# Redesigning an antibody Fv against a phage virion structural protein

The surface this antibody covers is a stretch of short helices and loops, with the edge of a strand alongside. It mixes exposed hydrophobic side chains with a run of acidic residues and a few basic ones. It belongs to a virion structural protein from an unclassified Caudoviricetes phage, and the sequence shown may be just one domain. All structures and outcomes here are predictions from a structural model, plausible but never verified by measurement.

Target sequence: MSETLSVKRYIQASEIDDTLSDYIGRTFIVKRNGITTAVTLDKVKTNKIYLKRMGDRQDGFSLPRAEFGKYYQLAP

Starting Fv: VH: EVKLVESGGGLVKPGGSLKLSCAASGFTFDIYRMSWVRQTPEKRLEWVATILPRPNYAYSLDSVKGRFTFFRDNARNTLYLQMSSLRSEDTAMYFCSRGNFGGAMEYWGQGTLVTVSS VL: DVLMTQTPLSLPVGLGDQASISCRSSQSLLNDNGFTLLEWYLQKPGQSPKLLIYKVSNRASGVPDRFSGSGSGTDFTLKISRVEAEDLGVYYCFQRLPGSSTFGGGTKLEIK

Folding the sequences together gives this model.
Amino acid sequence: MSETLSVKRYIQASEIDDTLSDYIGRTFIVKRNGITTAVTLDKVKTNKIYLKRMGDRQDGFSLPRAEFGKYYQLAP
Amino acid sequence: EVKLVESGGGLVKPGGSLKLSCAASGFTFDIYRMSWVRQTPEKRLEWVATILPRPNYAYSLDSVKGRFTFFRDNARNTLYLQMSSLRSEDTAMYFCSRGNFGGAMEYWGQGTLVTVSS
Amino acid sequence: DVLMTQTPLSLPVGLGDQASISCRSSQSLLNDNGFTLLEWYLQKPGQSPKLLIYKVSNRASGVPDRFSGSGSGTDFTLKISRVEAEDLGVYYCFQRLPGSSTFGGGTKLEIK
């Protein structure tokens, strides 16, 4: 039986900012210059977000929380 | 439309077990926090557990730890509550709820009744 | 656990009157993001609970503007500016800090 079409949209990180720590371990994406980068949400702090690059398993990085909310989306 | 339907309630003797289900439809299940809330015969509401939209992560009322197991099956859009070592104080109407993105319990099922009695 | 104390337990009011329900928490409900995680729910007879207010003062979708929430720290208030017959039921405050959550004991709104 074919599945009923459910419109799956990428959820903007700003939409879930209130509960962002619920999504630790989930994959987020950003698209820059035509390149989609996937990251794992590692840690949520008041003003900073810590991420791990999925293509580079060694590297973590951080960015301002507002910037994460503006540019990143929760992957389906 | 968002729809939550609880099932699996019934009459059970103290020390017994039950498995409750909450069948969800009308939304993308795996991105929302889900909760179990129970209402006692005295009409008190009691939060039982919250199951996060991340792998293997739930937290619960202390008095049910070790007796209740909570899990979500994203492939079946179903939330489960496995109860064991039931006590008379577990008698309640059990609701499941879906949080909005702010975490508040925006949608509720109609509940399933659990009665623990000799 | 965070204790949530509601007063009064029963609140009889006339239609058109203002109603005011108090909720006190045993500790601050402020989370790491600077939001106070205090919610209000209404349960009408024979129905499931319904979200009214979240984060102290934000009305949920479809909730009339005669409902307002206020408060800070540990003291919170739900006000109904002009009580209508459809407002009958039990009102519960709820705290939602990470790790555990707690309902208040409820306030039954009775129409005279």

Binder residues carry HC for the heavy chain or LC for the light chain, and numbered residues without a prefix belong to the target. Numbering runs sequentially along each chain and follows no antibody scheme. Each round mutates the parent, meaning the best design so far, and is compared with it.

At the start, the HC loops cover the hydrophobic residues Ile11, Ile16, Tyr23 and Leu74 and form salt bridges with Asp22 and Arg26. The LC reaches Asp17, Asp18, Thr46 and Arg65.

## Round 1: LC N33V and LC F35L

Is any binding penalty predicted from LC N33V with LC F35L? None, and no bonus either, so the parent stays.

In CDR-L1, LC Asn33 hydrogen-bonds to Arg65 and the Asp17 backbone, whereas valine only rests against Arg65. Leucine takes over the contact of LC Phe35 with Asp18. Neither those hydrogen bonds nor the ring seems essential, although opposing effects could cancel.

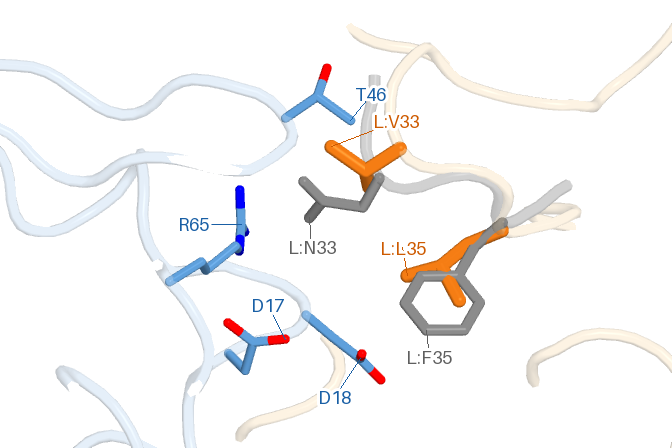
LC N33V and LC F35L near Asp17, Asp18, Thr46 and Arg65, with old side chains in gray, new ones in orange and target residues in blue. Throughout, dashed lines are the polar contacts of just the one model drawn; the text counts only contacts that most of the models share.

## Round 2: HC D30R and HC G103L

Could you say whether HC D30R with HC G103L is favourable for binding? No, the pair is predicted to be highly unfavourable and is dropped.

HC Asp30, in CDR-H1, holds Arg26 through a salt bridge and a backbone hydrogen bond, while HC Gly103, in CDR-H3, grazes Thr19. The variant cannot be placed reliably on the target, so its contacts are unknown. Repulsion between arginines and crowding by leucine are both possible causes.

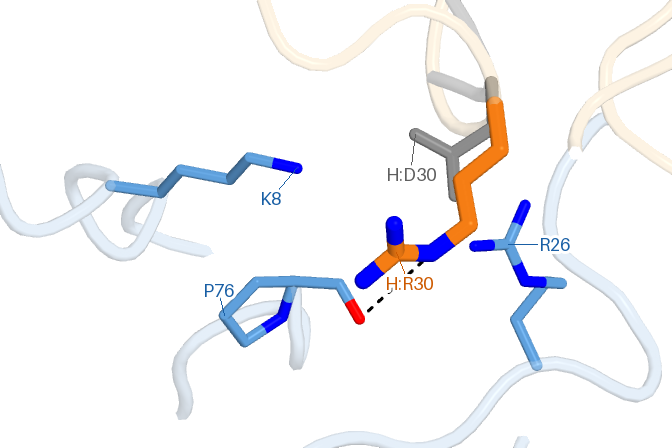
HC D30R with the target's Lys8, Arg26 and Pro76.

## Round 3: HC D30A

If HC D30A goes into the binder, is the complex more or less stable? Less stable, the model predicts, and aspartate stays.

Alanine keeps the backbone hydrogen bond to Arg26 but has no carboxylate for the salt bridge. Because this mutation comes alone, it suggests that the negative charge itself is valuable here.

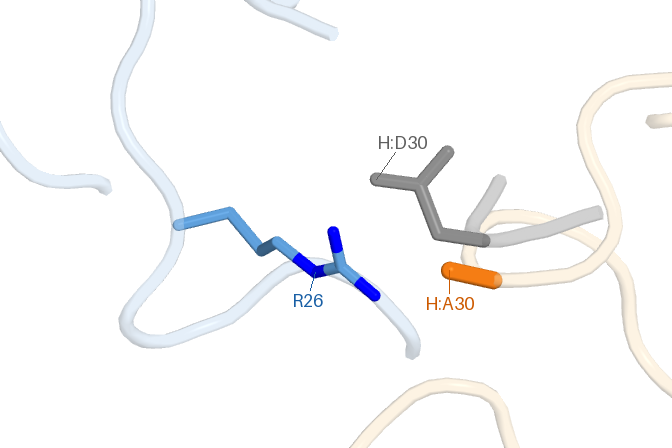
HC D30A beside the target's Arg26.

## Round 4: HC D30Y and HC L52I

Do HC D30Y and HC L52I make the binder less effective? Yes, far less effective in the prediction, so neither is kept.

Tyrosine lies against Arg26 but forms neither the salt bridge nor the backbone hydrogen bond. In CDR-H2, isoleucine touches Asp22 as HC Leu52 does. The lost charge pairing fits round 3, though the branched isoleucine may add to the cost.

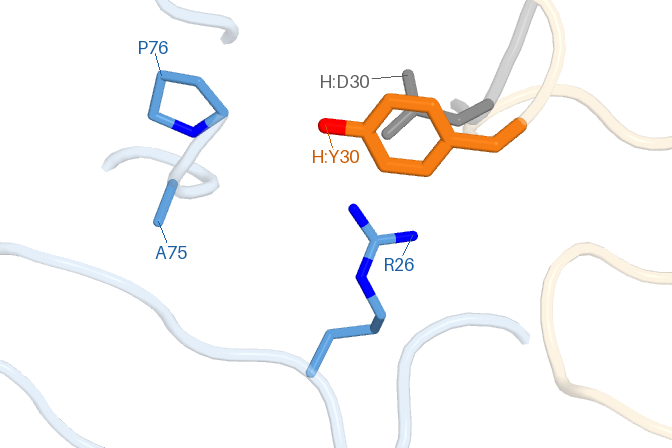
HC D30Y with the target's Arg26, Ala75 and Pro76.

## Round 5: HC F101I and LC N31H

Is the variant with HC F101I and LC N31H expected to keep, gain or lose binding? It is likely to lose a great deal, and the parent stands.

HC Phe101, in CDR-H3, nestles against Ile11, Glu15 and Ile16 and makes a backbone hydrogen bond with Thr19. LC Asn31 only brushes Asp18. The model finds no convincing arrangement for the mutant complex. Removing the well-connected ring is the likelier cause, but the mutations are not separated.

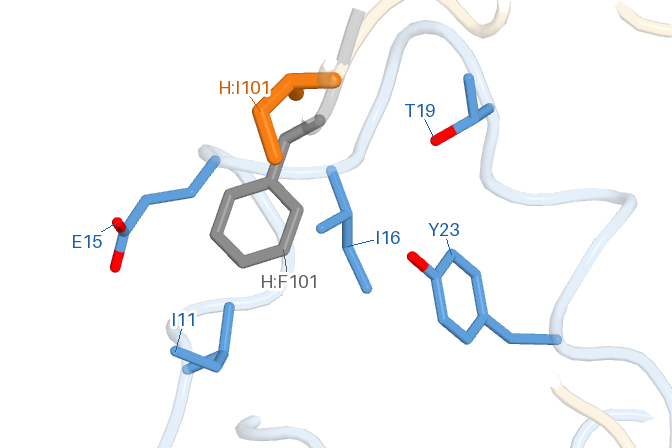
HC F101I with the target's Ile11, Glu15, Ile16, Thr19 and Tyr23.

## Round 6: HC G103R

Is the HC G103R variant a poorer binder than the parent? Yes, it is predicted to be poorer and is set aside.

Arginine gives up glycine's faint contact with Thr19 and finds no lasting partner. HC Phe101 gains contact with Tyr23 but loses its backbone hydrogen bond to Thr19. New salt bridges, from LC Lys55 to Asp17 and LC Arg96 to Asp18, do not compensate. The loop may need glycine's small size or flexibility, which would also fit round 2.

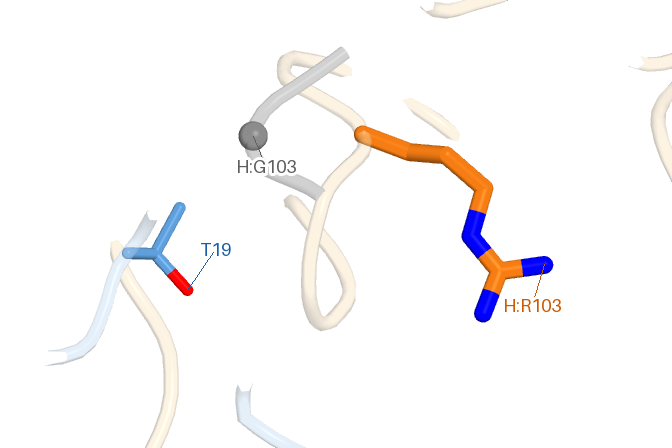
HC G103R near the target's Thr19.

## Round 7: HC T28Q and LC F35H

Does the model show any binding penalty from HC T28Q with LC F35H? None; it shows a bonus, and this variant becomes the parent.

HC Thr28, in CDR-H1, has no persistent contact, but the longer glutamine lies along Lys8 and hydrogen-bonds to the Arg9 backbone. At LC 35, histidine replaces simple packing on Asp18 with a hydrogen bond, which suits a carboxylate. Either mutation, or both, could account for the gain.

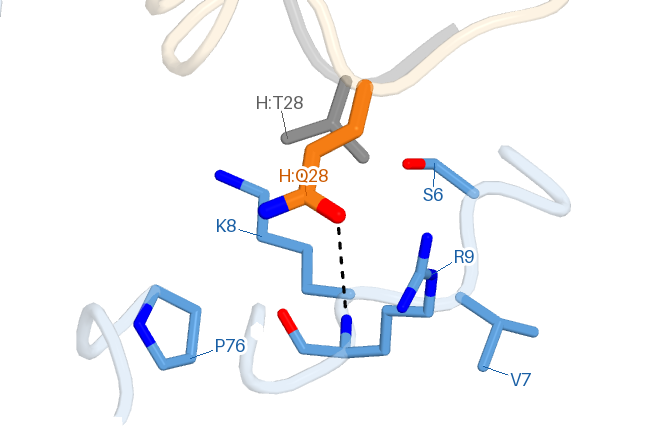
HC T28Q with the target's Ser6, Val7, Lys8, Arg9 and Pro76.

## Round 8: HC R54Y and HC F101I

Is HC R54Y with HC F101I a favourable change for binding? No, it is computed to be very unfavourable, and both are discarded.

HC Arg54, in CDR-H2, packs against Ile24 and hydrogen-bonds to the Ser21 backbone. Tyrosine spreads over Ile24, Gly25 and Arg26 without that bond. HC Ile101 retains phenylalanine's partners, and CDR-L1 gains contacts with Asp18. However, hydrogen bonds vanish between HC Gln28 and Arg9, HC Pro53 and Arg26, and LC Asp32 and Thr46. Such scattered losses suggest that the whole Fv sits differently.

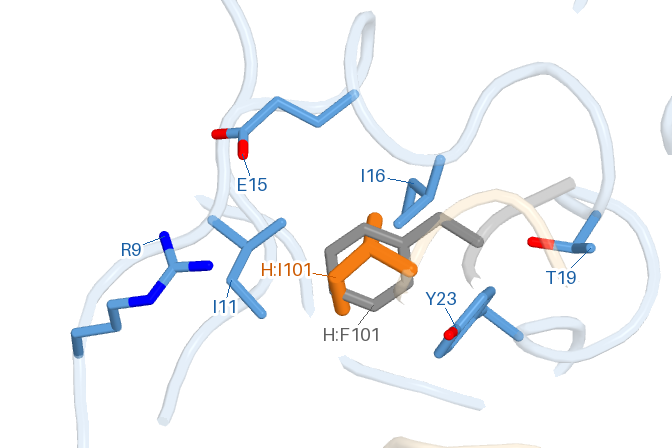
HC F101I with the target's Arg9, Ile11, Glu15, Ile16, Thr19 and Tyr23.

## Round 9: HC G102K

With HC G102K in the binder, would the complex be more or less stable? More stable, according to the model, and the mutation is carried forward.

HC Gly102 merely skims Asp18 and Thr19. Lysine lays its side chain against Asp18 and forms a salt bridge with it, which probably explains the gain. Compare round 6, where a positive charge placed next door finds no partner of its own.

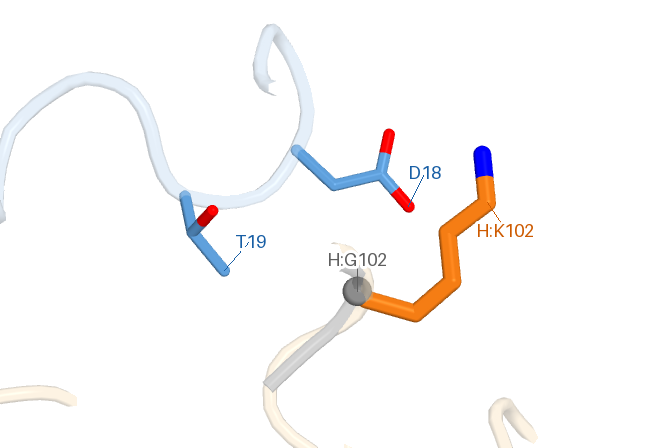
HC G102K with the target's Asp18 and Thr19.

## Round 10: HC L52N and LC H35N

Do HC L52N and LC H35N render the binder less effective? Yes, it is predicted to be less effective, so the parent is retained.

HC Asn52 nearly loses leucine's contact with Asp22, while LC Asn35 still hydrogen-bonds to Asp18 and also packs against it. New contacts with Glu15, Thr19 and Tyr23 appear elsewhere. Yet HC Gln28 loses its bond to the Arg9 backbone, and HC Asp30 loses the salt bridges it makes in this parent with Lys8 and Arg26. That loosening of CDR-H1 may be decisive, whichever mutation causes it.

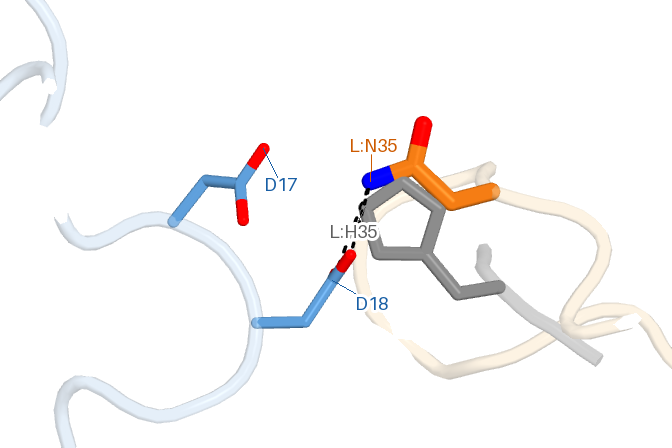
LC H35N with the target's Asp17 and Asp18.

## Round 11: HC I31V and LC N33Q

Should the variant with HC I31V and LC N33Q keep, gain or lose binding? It is expected to gain, and it becomes the parent.

In CDR-H1, the smaller valine preserves isoleucine's packing on Ile11 and Leu74 and its backbone hydrogen bond with Tyr23. LC Asn33 hydrogen-bonds to Arg65, whereas the longer glutamine leans on Arg65 and hydrogen-bonds to Asp17. The visible change is in the LC, but valine may contribute too.

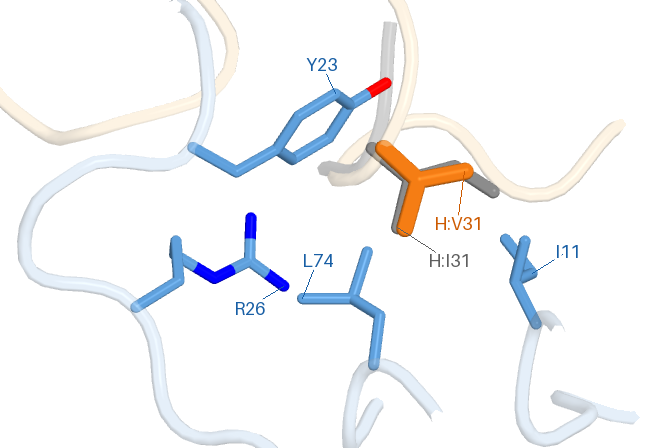
HC I31V with the target's Ile11, Tyr23, Arg26 and Leu74.

## Round 12: HC Y57K and LC N31D

Is the variant with HC Y57K and LC N31D a poorer binder than the parent? No, it is modelled as equivalent, and the parent remains.

Neither HC 57, in CDR-H2, nor LC 31, in CDR-L1, engages the target consistently before or after. The new charges seem too distant to matter.

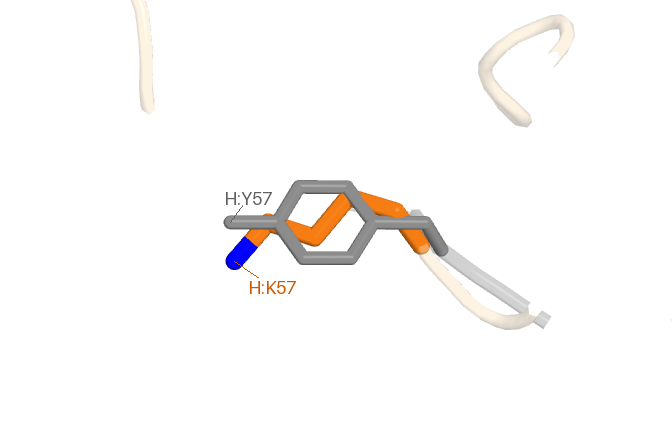
HC Y57K, with no target residue near enough to draw.

## Round 13: LC N31D

Is any binding penalty expected from LC N31D alone? None, but no bonus either, so it is not adopted.

Like asparagine, aspartate stays clear of the target. Nearby, LC Gln33 gains a hydrogen bond to Arg65, a reminder that an added contact need not improve the prediction.

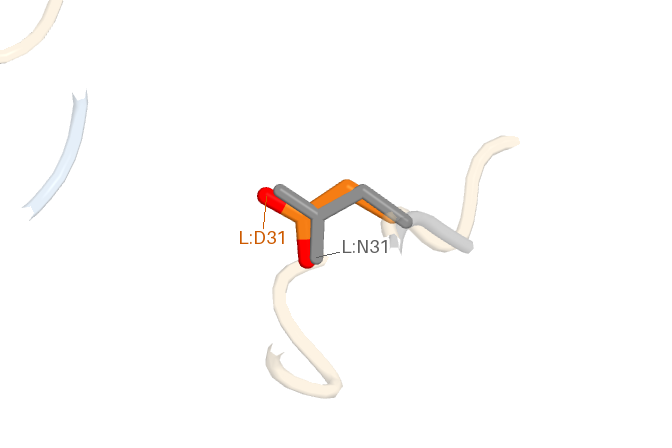
LC N31D, with no target residue close enough to show.

## Round 14: HC L52M and HC A58I

Is HC L52M with HC A58I favourable for binding? The prediction is neutral, neither helpful nor harmful, and the parent is unchanged.

Methionine rests on Asp22 as leucine does, so a flexible nonpolar chain appears to be an adequate substitute. HC 58, also in CDR-H2, makes no stable contact as either alanine or isoleucine.

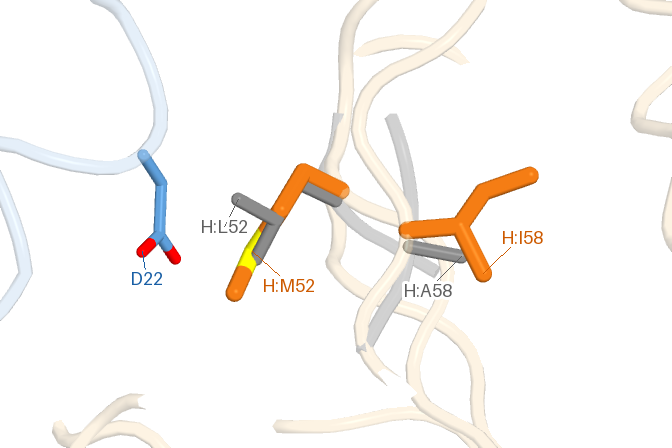
HC L52M and HC A58I, with the target's Asp22.

## Round 15: HC F101L

If HC F101L goes in, is the complex more or less stable? It is computed to be less stable, and phenylalanine stays.

Leucine keeps Glu15, Ile16 and the backbone bond to Thr19 but no longer reaches Ile11. The neighbouring HC Lys102 also loses its salt bridge with Asp18. The large nonpolar ring probably fills this site better than a smaller side chain and helps position the loop.

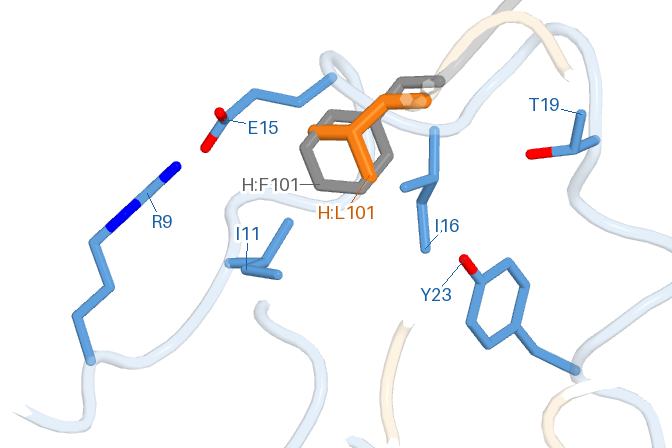
HC F101L with the target's Arg9, Ile11, Glu15, Ile16, Thr19 and Tyr23.

## Round 16: HC L52M and HC N100S

Do HC L52M and HC N100S make the binder less effective? No, it is predicted to be about equally effective, and neither is taken up.

Methionine again reproduces leucine's contact with Asp22. At HC 100, in CDR-H3, neither asparagine nor serine has a regular target partner, so the interface changes little.

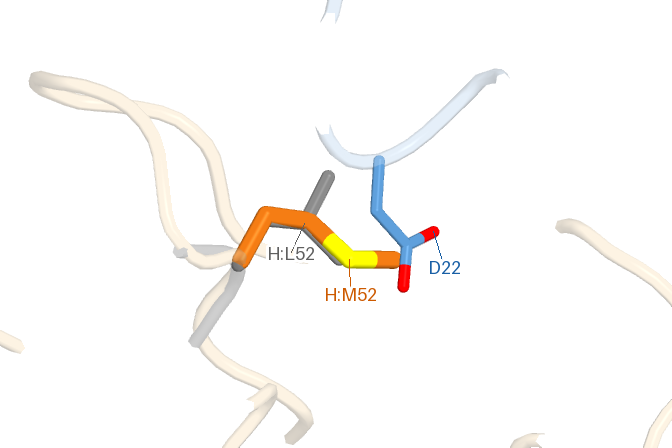
HC L52M beside the target's Asp22.

## Round 17: HC V31W and HC F101H

Is the variant with HC V31W and HC F101H expected to keep, gain or lose binding? It is likely to lose heavily and is not kept.

Tryptophan retains valine's contacts and extends to Arg9, but HC Gln28 loses its hold on both Lys8 and Arg9. Histidine keeps Ile11, Ile16 and the Thr19 bond while losing Glu15. Tryptophan may crowd CDR-H1, and a smaller, polar ring may suit the isoleucines poorly; their shares cannot be separated.

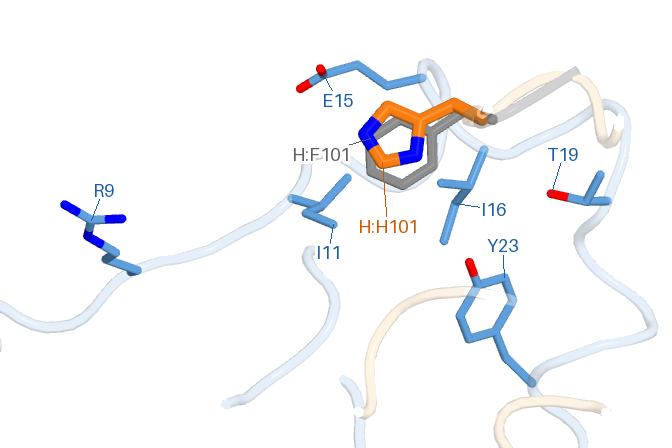
HC F101H with the target's Arg9, Ile11, Glu15, Ile16, Thr19 and Tyr23.

## Round 18: HC Y57K

Is the HC Y57K variant a poorer binder than the parent? No, the model rates them as equivalent, and the parent stays.

Neither tyrosine nor lysine settles against the target. Together with round 13, this suggests that round 12 reflects individually neutral mutations.

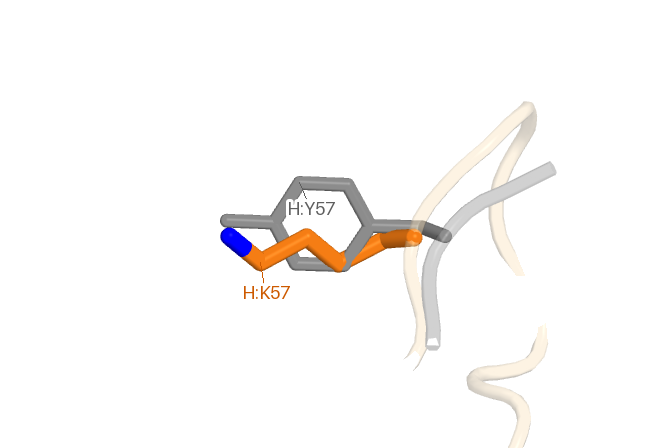
HC Y57K, with no target residue within drawing range.

## The best design

The best design comes from round 11 and carries HC T28Q, HC I31V, HC G102K, LC N33Q and LC F35H. It is predicted to bind far better than the starting Fv, with a confidently modelled interface.

Final Fv: VH: EVKLVESGGGLVKPGGSLKLSCAASGFQFDVYRMSWVRQTPEKRLEWVATILPRPNYAYSLDSVKGRFTFFRDNARNTLYLQMSSLRSEDTAMYFCSRGNFKGAMEYWGQGTLVTVSS VL: DVLMTQTPLSLPVGLGDQASISCRSSQSLLNDQGHTLLEWYLQKPGQSPKLLIYKVSNRASGVPDRFSGSGSGTDFTLKISRVEAEDLGVYYCFQRLPGSSTFGGGTKLEIK

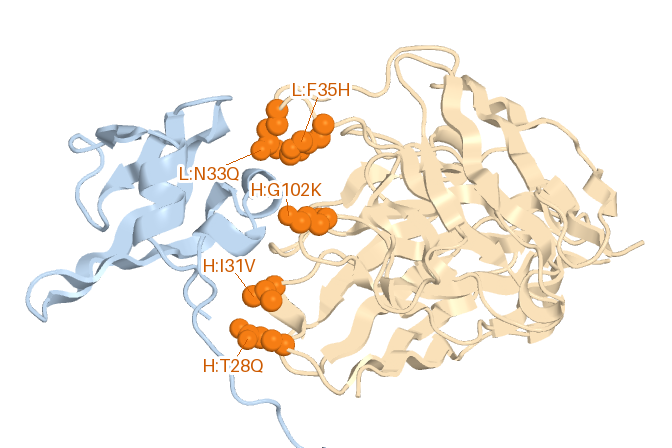
The final complex, with the target in pale blue, the binder in pale orange and the side chains that differ from the start as orange spheres.

## What this target wants from a binder

The predictions favour a hydrophobic centre surrounded by well-placed charges. Phenylalanine at HC 101 covers Ile11, Glu15 and Ile16, while a compact aliphatic residue at HC 31 meets Ile11 and Leu74. HC Pro53 sits on Asp22 and Tyr23, HC Arg54 on Ile24, and leucine or methionine at HC 52 on Asp22.

Around that centre, the best-supported preferences are aspartate at HC 30, facing Lys8 and Arg26, and lysine at HC 102, facing Asp18. Salt bridges from HC Arg33 to Asp22 and LC Lys55 to Asp18 also feature, though neither residue is varied, as does the backbone bond from LC Asp32 to Thr46.

At the edges, the model favours designs with glutamine at HC 28, reaching Lys8 and Arg9, and at LC 33, between Asp17 and Arg65. Each arrives with a second mutation, so its own worth is uncertain. The same holds for LC His35, which is not among the final design's steady contacts.

The substitutions tried at HC 57, HC 58 and HC 100, and aspartate at LC 31, offer no predicted benefit. The predictions argue against removing the charge at HC 30, replacing the phenylalanine at HC 101 or putting a large side chain at HC 103. More tentatively, they disfavour tryptophan at HC 31, isoleucine or asparagine at HC 52, and tyrosine at HC 54.